# Fitting a nanobody to a Mesorhizobium plasmid stabilization protein

How do you grip a surface where greasy side chains lie among charged ones? Covering a hydrophobic patch is usually favorable, but stripping water from a neighboring charge is costly unless the binder supplies a partner for it. That is the problem posed by this site on a plasmid stabilization protein from Mesorhizobium. Every structure and binding outcome here comes from computation rather than experiment.

The target sequence: MKSRSLRHAGGAKWTSRALADLVGLHDFLASANNQAAASVVRSLVAAGARLNEDPRIGKKLEEFEPREVRRILVGNCEVRYEIENTTISLLRPWQTREER

The starting binder, a 126-residue nanobody: EVQLVESGGGVVQPGGSLRLSCAASGFTFSDYSMYWYRQAAGIERELIASINSDGDAGYVKSVKGRFTISRDNSENTMYLQMNSLRAEDTGLYYCAKIDYYVFGFYRPEIKDIDYWGQGTLVTVSS

Computed backbone of the complex, before any changes:
């Protein structure tokens, strides 16, 4: 599969809700560890940039078909997102991957 | 098909050194975090080192300062340089991968690992 380099935000659009969800995700991840706050910001920036470049880098979740839902990890947090045309939406709730 | 193949194990004296390799295939190696685990006789595998797609490394306390994890994305290979080896380092060493694209650091539990290599034996004998 060939990767496509996208330099414009128009390659993927983030809804106002998704931008607000990114703030909530930051707060969720940072609440567990104050030293992680800067690392969380870097991870979120990296994730946003990578998804704008290649929205399909996350593993597709077939149980959502025909909706295109994919997953990534930001730290230990599983983040699911949906691609509809050029628009990326985040799905809630966020879940951590930890031993239970 | 994902394949992880360890090599470089052997018999070494205490204080000696070994370099392990993990040759990876079947996925875009540079996109994924990679992990080294070890298993001593009679105990569960334990995470010892991690390296993310950016090359940032993490270690457990018992190996920090003695072991160095690295990766060569052009060769699809991860390494573990083991120095100042001790008898308690004896065991099977496994490379491991999860099926997530990870931003930042993540230290998986054994149950979260999606792929394992076959292991390479390291024996530190005095």
């Amino acid at each position: 599969m060939k990767s496509r380099s996208l330099r414009h935000a128009g390659g993927a659009k983030w809804t106002s809700r998704a931008l607000a969800d990114l703030v909530g995700l930051h707060d969720f991840l940072a609440s567990a560890n104050n030293q992680a706050a800067a690392s969380v910001v870097r991870s979120l920036v990296a994730a946003g940039a990578r998804l704008n470049e290649d929205p399909r880098i996350g593993k597709k979740l077939e149980e959502f078909e025909p909706r295109e839902v994919r997953r990534i990890l930001v730290g230990n947090c599983e983040v699911r997102y949906e691609i509809e045309n050029t628009t990326i939406s985040l799905l809630r709730p966020w879940q951590t991957r930890e031993e239970r | 098909e994902v394949q992880l193949v360890e090599s470089g194990g052997g018999v070494v004296q205490p204080g000696g050194s070994l370099r392990l390799s993990c040759a990876a295939s079947g996925f875009t190696f540079s996109d994924y975090s990679m992990y080294w685990y070890r298993q001593a006789a009679g105990i569960e595998r334990e995470l010892i080192a991690s390296i993310n797609s950016d090359g940032d490394a993490g270690y457990v306390k018992s190996v920090k300062g003695r072991f160095t994890i690295s990766r060569d994305n052009s060769e699809n290979t991860m390494y573990l340089q083991m120095n100042s080896l001790r008898a308690e380092d004896t065991g099977l060493y496994y490379c491991a991968k999860i099926d997530y694209y990870v931003f930042g650091f993540y230290r998986p539990e054994i149950k979260d690992i999606d792929y394992w290599g076959q292991g390479t034996l390291v024996t530190v004998s005095s």

Numbering runs sequentially along each chain and follows no antibody scheme. Each round edits the best design so far, called the incumbent. Edits lie in CDR3, the nanobody's third binding loop, unless noted otherwise.

## Round 1: Tyr106Arg

Problem: Which is predicted to bind more strongly, Tyr106Arg or the starting design?

Solution: The starting design, which remains the incumbent. The edit swaps an aromatic ring for a flexible, positively charged side chain. Neither version can be placed reliably on the target, so contacts cannot explain the difference.

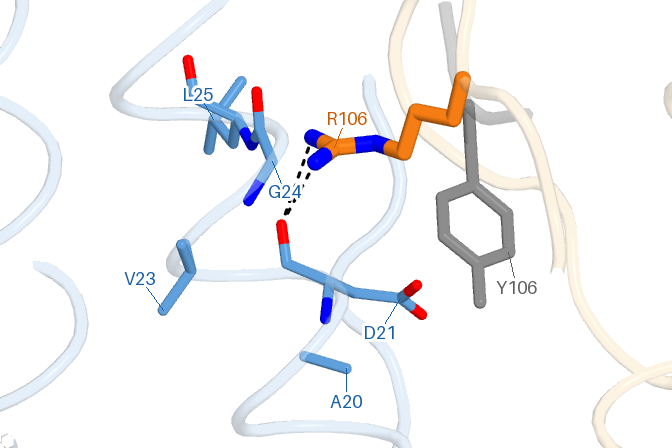
Tyr106Arg with the old binder laid onto the new pose, showing the old side chain in gray, the new in orange, and target residues including Asp21, Val23 and Leu25 in blue. Throughout, dashed lines are the polar contacts of just the one model drawn; the discussion ignores those that don't recur across predictions.

## Round 2: Tyr100Ser

Problem: Does Tyr100Ser enhance predicted affinity over the incumbent?

Solution: Yes, and the edit carries forward. The binder now takes a credible position, with its Ser100 hydrogen-bonding to Arg71 and resting against Leu73 on a target strand. A small hydroxyl-bearing side chain may fit where tyrosine is too bulky.

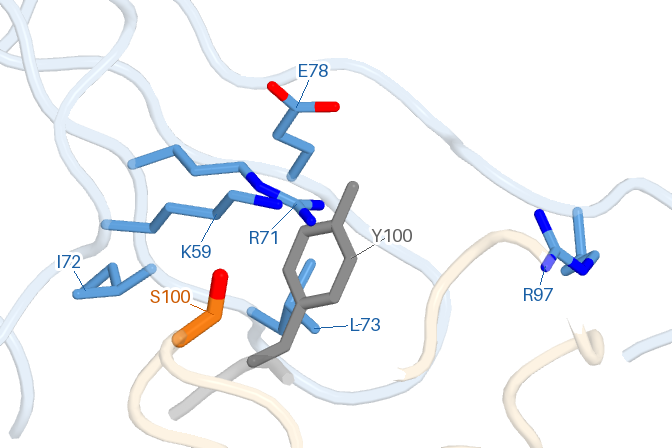
Tyr100Ser with target residues including Arg71, Ile72 and Leu73.

## Round 3: Tyr106Lys

Problem: Is Tyr106Lys predicted to be an improvement on the incumbent?

Solution: No, it is a large step backward. Binder Tyr106 lies against target Leu73 and Gly75 and hydrogen-bonds to target Arg97. With lysine, the binding position becomes uncertain. Losing the ring while bringing positive charge near an arginine is a plausible cause.

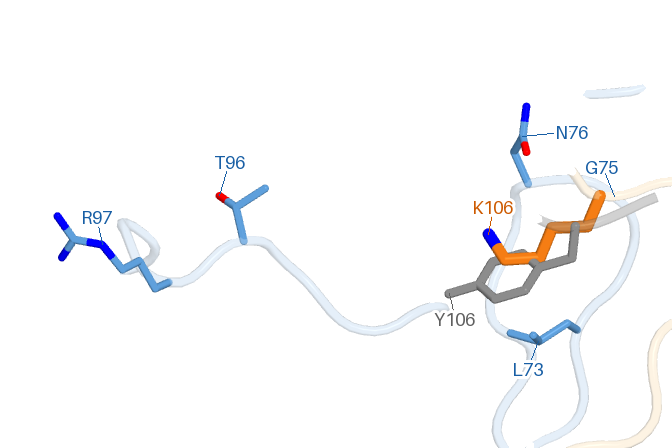
Tyr106Lys beside target Leu73, Gly75 and Arg97.

## Round 4: Lys111Glu

Problem: Is this binder improved by Lys111Glu?

Solution: It appears not; modelled binding worsens, so lysine stays. Binder Lys111 has no consistent target partner at this stage, and the glutamate variant has no reliable placement. The charge reversal may matter, but the contacts do not show how.

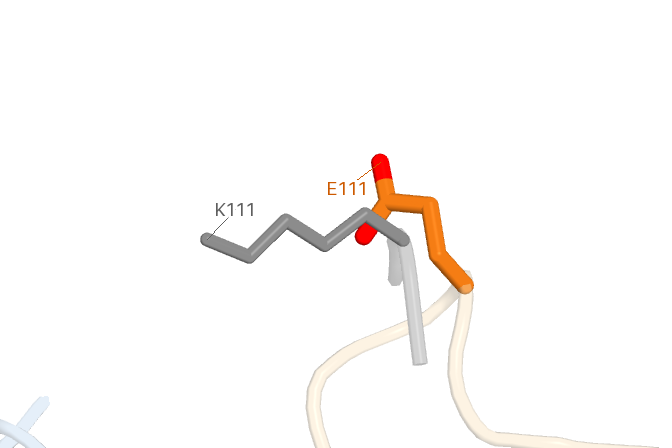
Lys111Glu, with no target residue close enough to draw.

## Round 5: Tyr101Ile

Problem: Rank Tyr101Ile against the incumbent: which is expected to bind more strongly?

Solution: The variant appears stronger and takes over. Both residues make a backbone-to-backbone hydrogen bond with target Leu73. Tyrosine's contact with target Ile57 drops out in this model, while binder Phe103 gains one with Ser43 on a target helix. The smaller isoleucine may let the loop settle more favorably.

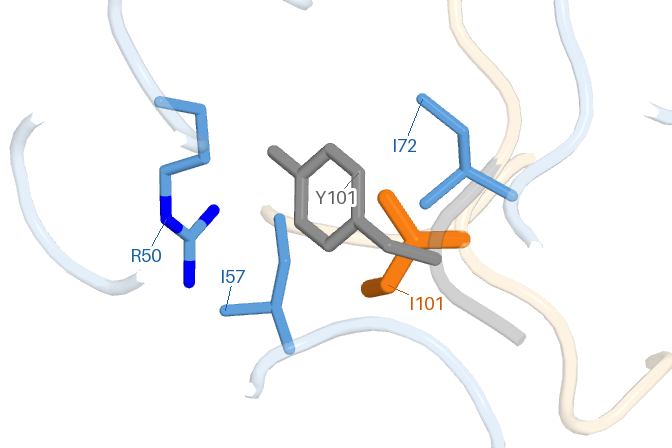
Tyr101Ile near target Arg50, Ile57 and Ile72.

## Round 6: Tyr106Thr

Problem: Does Tyr106Thr show enhanced affinity in the predictions?

Solution: No, greatly diminished, and tyrosine stays. The binder's ring now sits against target Leu73 and Thr96, whereas threonine yields no convincing complex. Keeping a hydroxyl seems insufficient without the ring's reach and broad surface.

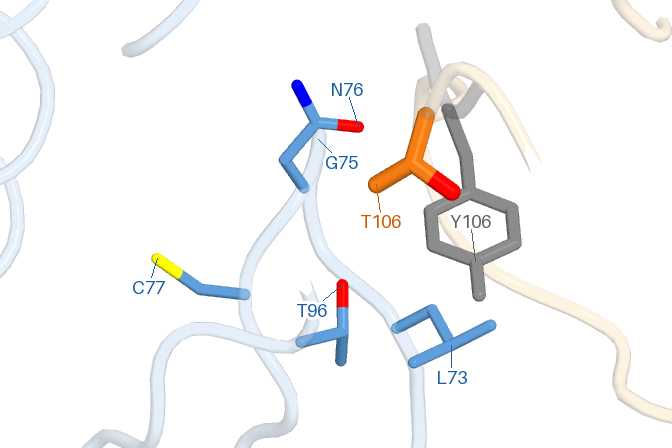
Tyr106Thr, laid onto the earlier design's pose, near target Leu73, Gly75 and Thr96.

## Round 7: Val102Met

Problem: Should we expect Val102Met to improve on the incumbent?

Solution: No, it is predicted to be far worse. Binder Val102 nestles against target Leu73, and the methionine variant cannot be docked with confidence. Both side chains are hydrophobic, which suggests that valine's short, branched shape matters.

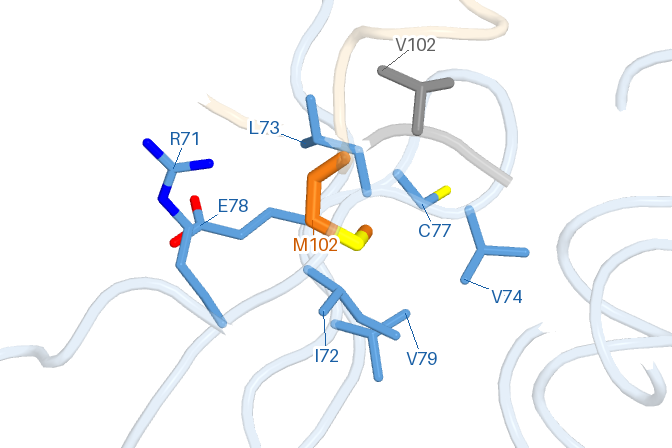
Val102Met, laid onto the earlier design's pose, near target Ile72, Leu73 and Val74.

## Round 8: Val102Asp

Problem: Does Val102Asp make this a better binder?

Solution: It appears not; computed binding worsens sharply, and valine stays. The hydrophobic contact with target Leu73 gives way to an ill-defined complex. Aspartate is close to valine in size, so the likely trouble is pressing a charge against leucine.

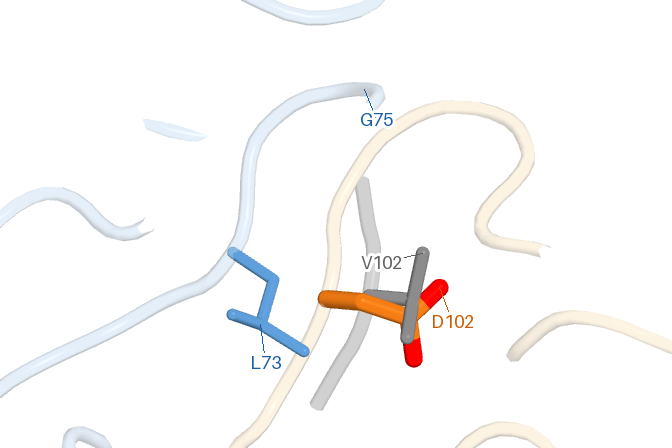
Val102Asp beside target Leu73 and Gly75.

## Round 9: Ser100Thr + Phe105Trp

Problem: Between Ser100Thr + Phe105Trp and the incumbent, which has stronger predicted binding?

Solution: The variant, so both edits carry forward. Binder Thr100 keeps the hydrogen bond to target Arg71 and the contact with Leu73, and adds packing against target Arg71 and Ile72. Binder Trp105 only grazes target Gly75 and Asn76, as phenylalanine does, along with Ser39. Elsewhere, binder Asp99 gains a salt bridge to target Lys59.

Threonine's extra methyl group may fill space along the strand, but the edits arrive together and neither can claim the credit alone.

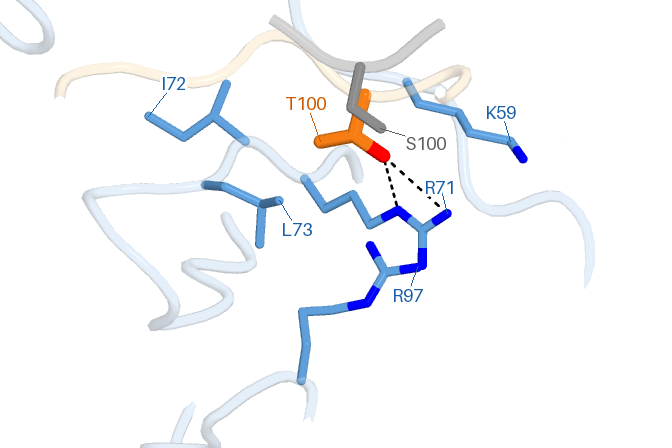
Ser100Thr with target Lys59, Arg71, Ile72 and Leu73.

## Round 10: Tyr106Gly

Problem: Is modelled affinity enhanced by Tyr106Gly?

Solution: No, it falls steeply, and the incumbent stands. Binder Tyr106 spans target Leu73, Gly75, Asn76 and Arg97; without its side chain, no dependable binding arrangement emerges. Arginine, lysine, threonine and glycine all fare worse here, pointing to a need for the aromatic ring.

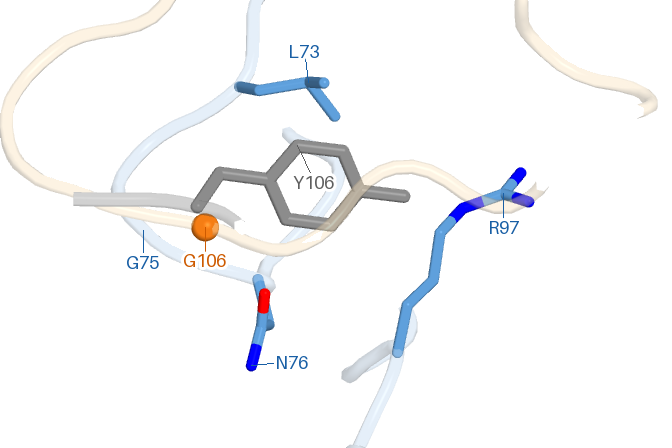
Tyr106Gly among target Leu73, Gly75, Asn76 and Arg97.

## Round 11: Asp31Tyr + Asp99Asn

Problem: Is Asp31Tyr + Asp99Asn a predicted improvement?

Solution: No, it is a major setback, and neither edit is kept. In CDR1, binder Asp31 forms a salt bridge with target Arg50, which tyrosine merely leans against. Binder Asp99 touches and pairs with target Lys59, while neutral asparagine finds no lasting partner. Binder Thr100 also loses its packing against target Arg71, as does binder Phe103 against target Ile57.

Removing negative charges that face positive ones probably hurts, though the cost cannot be divided between the edits.

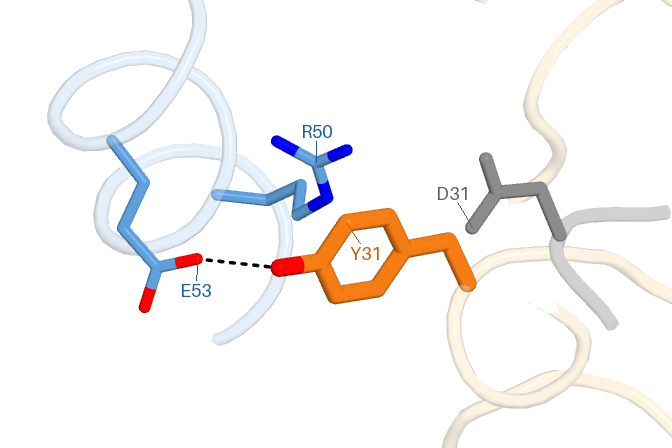
Asp31Tyr near target Arg50 and Glu53.

## Round 12: Phe103Glu

Problem: Is the nanobody improved by Phe103Glu?

Solution: It appears not; predicted binding is much weaker, so phenylalanine stays. Binder Phe103 fits against the target's helix at Ser43, Ala46, Ala47 and Arg50, and against its Ile57 and Ile72. The same residue's backbone hydrogen-bonds to those of target Leu73 and Gly75. Glutamate leaves the placement unresolved, probably because this largely nonpolar pocket suits a ring better than a charge.

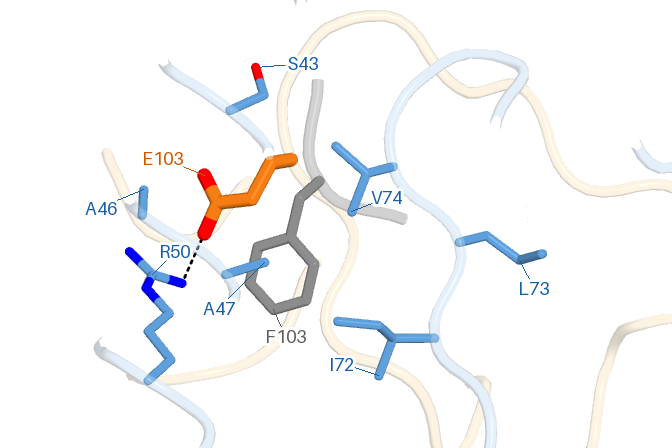
Phe103Glu among target Ser43, Ala46, Ala47, Arg50 and Ile72.

## Round 13: Asp112Gly

Problem: Set Asp112Gly against the incumbent: which is modelled to bind more strongly?

Solution: The variant appears stronger and becomes the incumbent. Binder Asp112 forms a salt bridge with target Arg97, which glycine hardly reaches. In exchange, binder Tyr106 gains a hydrogen bond to the backbone of target Glu98 and contact with Glu99, while binder Arg107 bonds backbone to backbone with target Arg100.

Removing the aspartate may let the loop meet the target's glutamate-bearing tail more comfortably. A salt bridge can be worth less than the contacts that replace it.

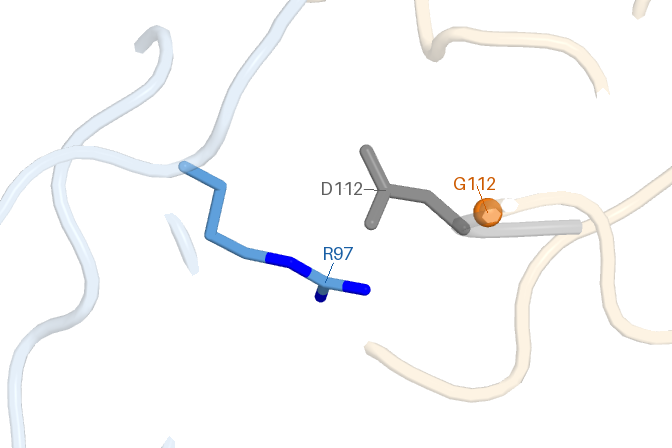
Asp112Gly beside target Arg97.

## Round 14: Gly104Leu

Problem: Does Gly104Leu raise the computed affinity?

Solution: No, it lowers it greatly, and glycine stays. Binder Gly104 only brushes target Ser43, yet the leucine variant finds no trustworthy fit. There may be no room for a large side chain, or the loop may need backbone angles that favor glycine.

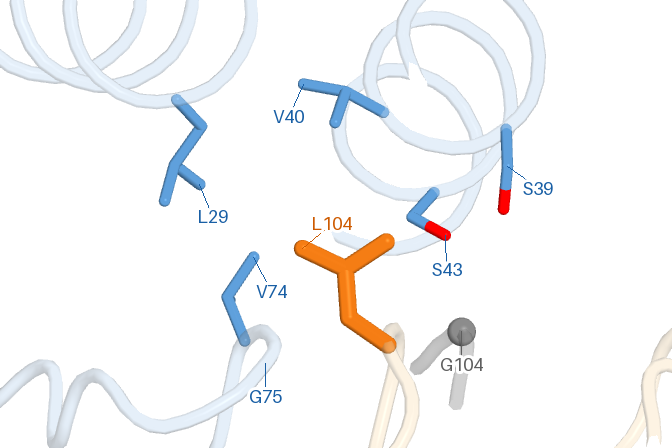
Gly104Leu near target Ser39, Val40, Ser43 and Val74.

## Round 15: Glu109Tyr

Problem: Would Glu109Tyr be expected to improve on the incumbent?

Solution: No, they are predicted to be roughly equal, so glutamate stays. Binder Glu109 lies against target Glu98, Glu99 and Arg100, with its charge close to the like charge of Glu98. Tyrosine removes that conflict but no longer contacts target Glu99. Binder Lys111 also loses a salt bridge to target Glu98, and binder Phe103 its contact with target Ile57. The gains and losses may cancel.

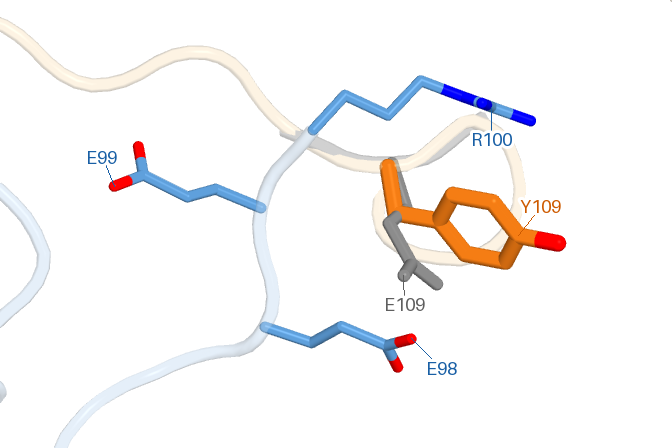
Glu109Tyr with target Glu98, Glu99 and Arg100.

## Round 16: Gly112Ala

Problem: Does the binder benefit from Gly112Ala?

Solution: It appears not; modelled binding is about the same, and glycine is retained. Glycine just skims target Arg97, and alanine makes no persistent contact. The tie suggests that the earlier gain here owes more to losing aspartate than to glycine's flexibility.

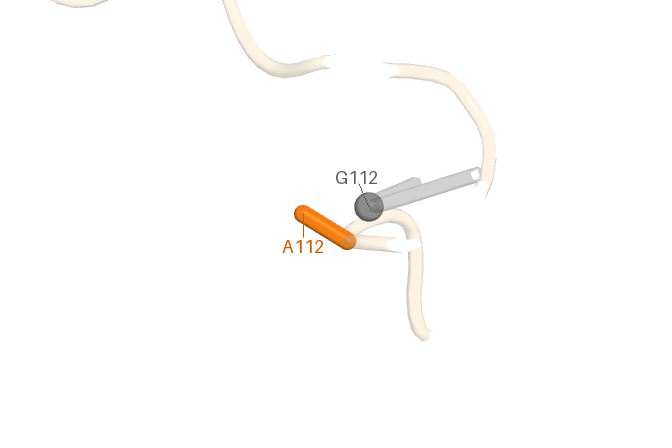
Gly112Ala, with no target residue near enough to show.

## Round 17: Arg107His

Problem: Which ranks higher for predicted binding, Arg107His or the incumbent?

Solution: The incumbent, which keeps its place. With either residue, the binder's backbone hydrogen-bonds to target Glu99 and to the backbone of target Arg100, so the contacts do not explain the drop. Arginine's positive charge might better suit the nearby glutamates.

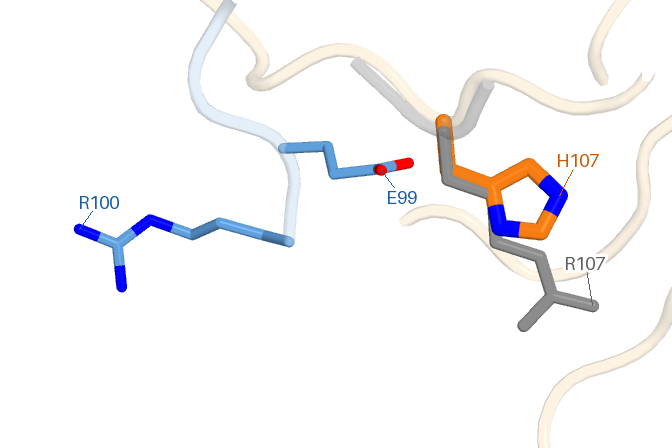
Arg107His beside target Glu99 and Arg100.

## The best design

The round 13 design is the best overall, differing from the start by Tyr100Thr + Tyr101Ile + Phe105Trp + Asp112Gly. It is predicted to bind far better than the starting nanobody, although confidence in its modelled interface is only moderate.

Its sequence: EVQLVESGGGVVQPGGSLRLSCAASGFTFSDYSMYWYRQAAGIERELIASINSDGDAGYVKSVKGRFTISRDNSENTMYLQMNSLRAEDTGLYYCAKIDTIVFGWYRPEIKGIDYWGQGTLVTVSS

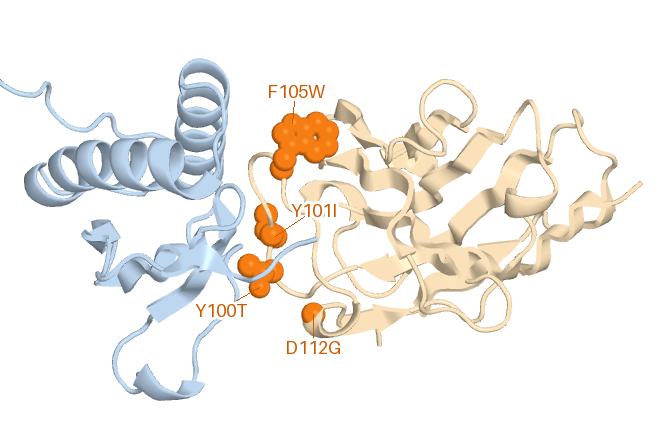
The whole final complex, with the target in pale blue, the binder in pale orange and side chains that differ from the start as orange spheres.

## What this target wants from a binder

The predictions favor a CDR3 that lies along the target strand around Leu73, held by backbone hydrogen bonds from binder positions 101 and 103. Compact side chains suit this stretch: a small hydroxyl-bearing residue at 100 for target Arg71, isoleucine at 101, which meets target Ile57 in the final model, and valine at 102 against target Leu73.

Aromatic rings appear to anchor the interface. Binder Phe103 fills the pocket between helix and strand, while binder Tyr106 reaches from the strand to the target's tail. Around them, the models favor complementary charges, with binder Asp31, Asp99 and Lys111 facing target Arg50, Lys59 and Glu98, respectively. They also prefer arginine to histidine at binder position 107, and a small neutral residue to aspartate at 112.

The predictions argue against losing either anchor ring, placing bulky residues at binder positions 100 or 104, lengthening or charging 102, reversing the charge at 111, or removing the acids at 31 and 99 together.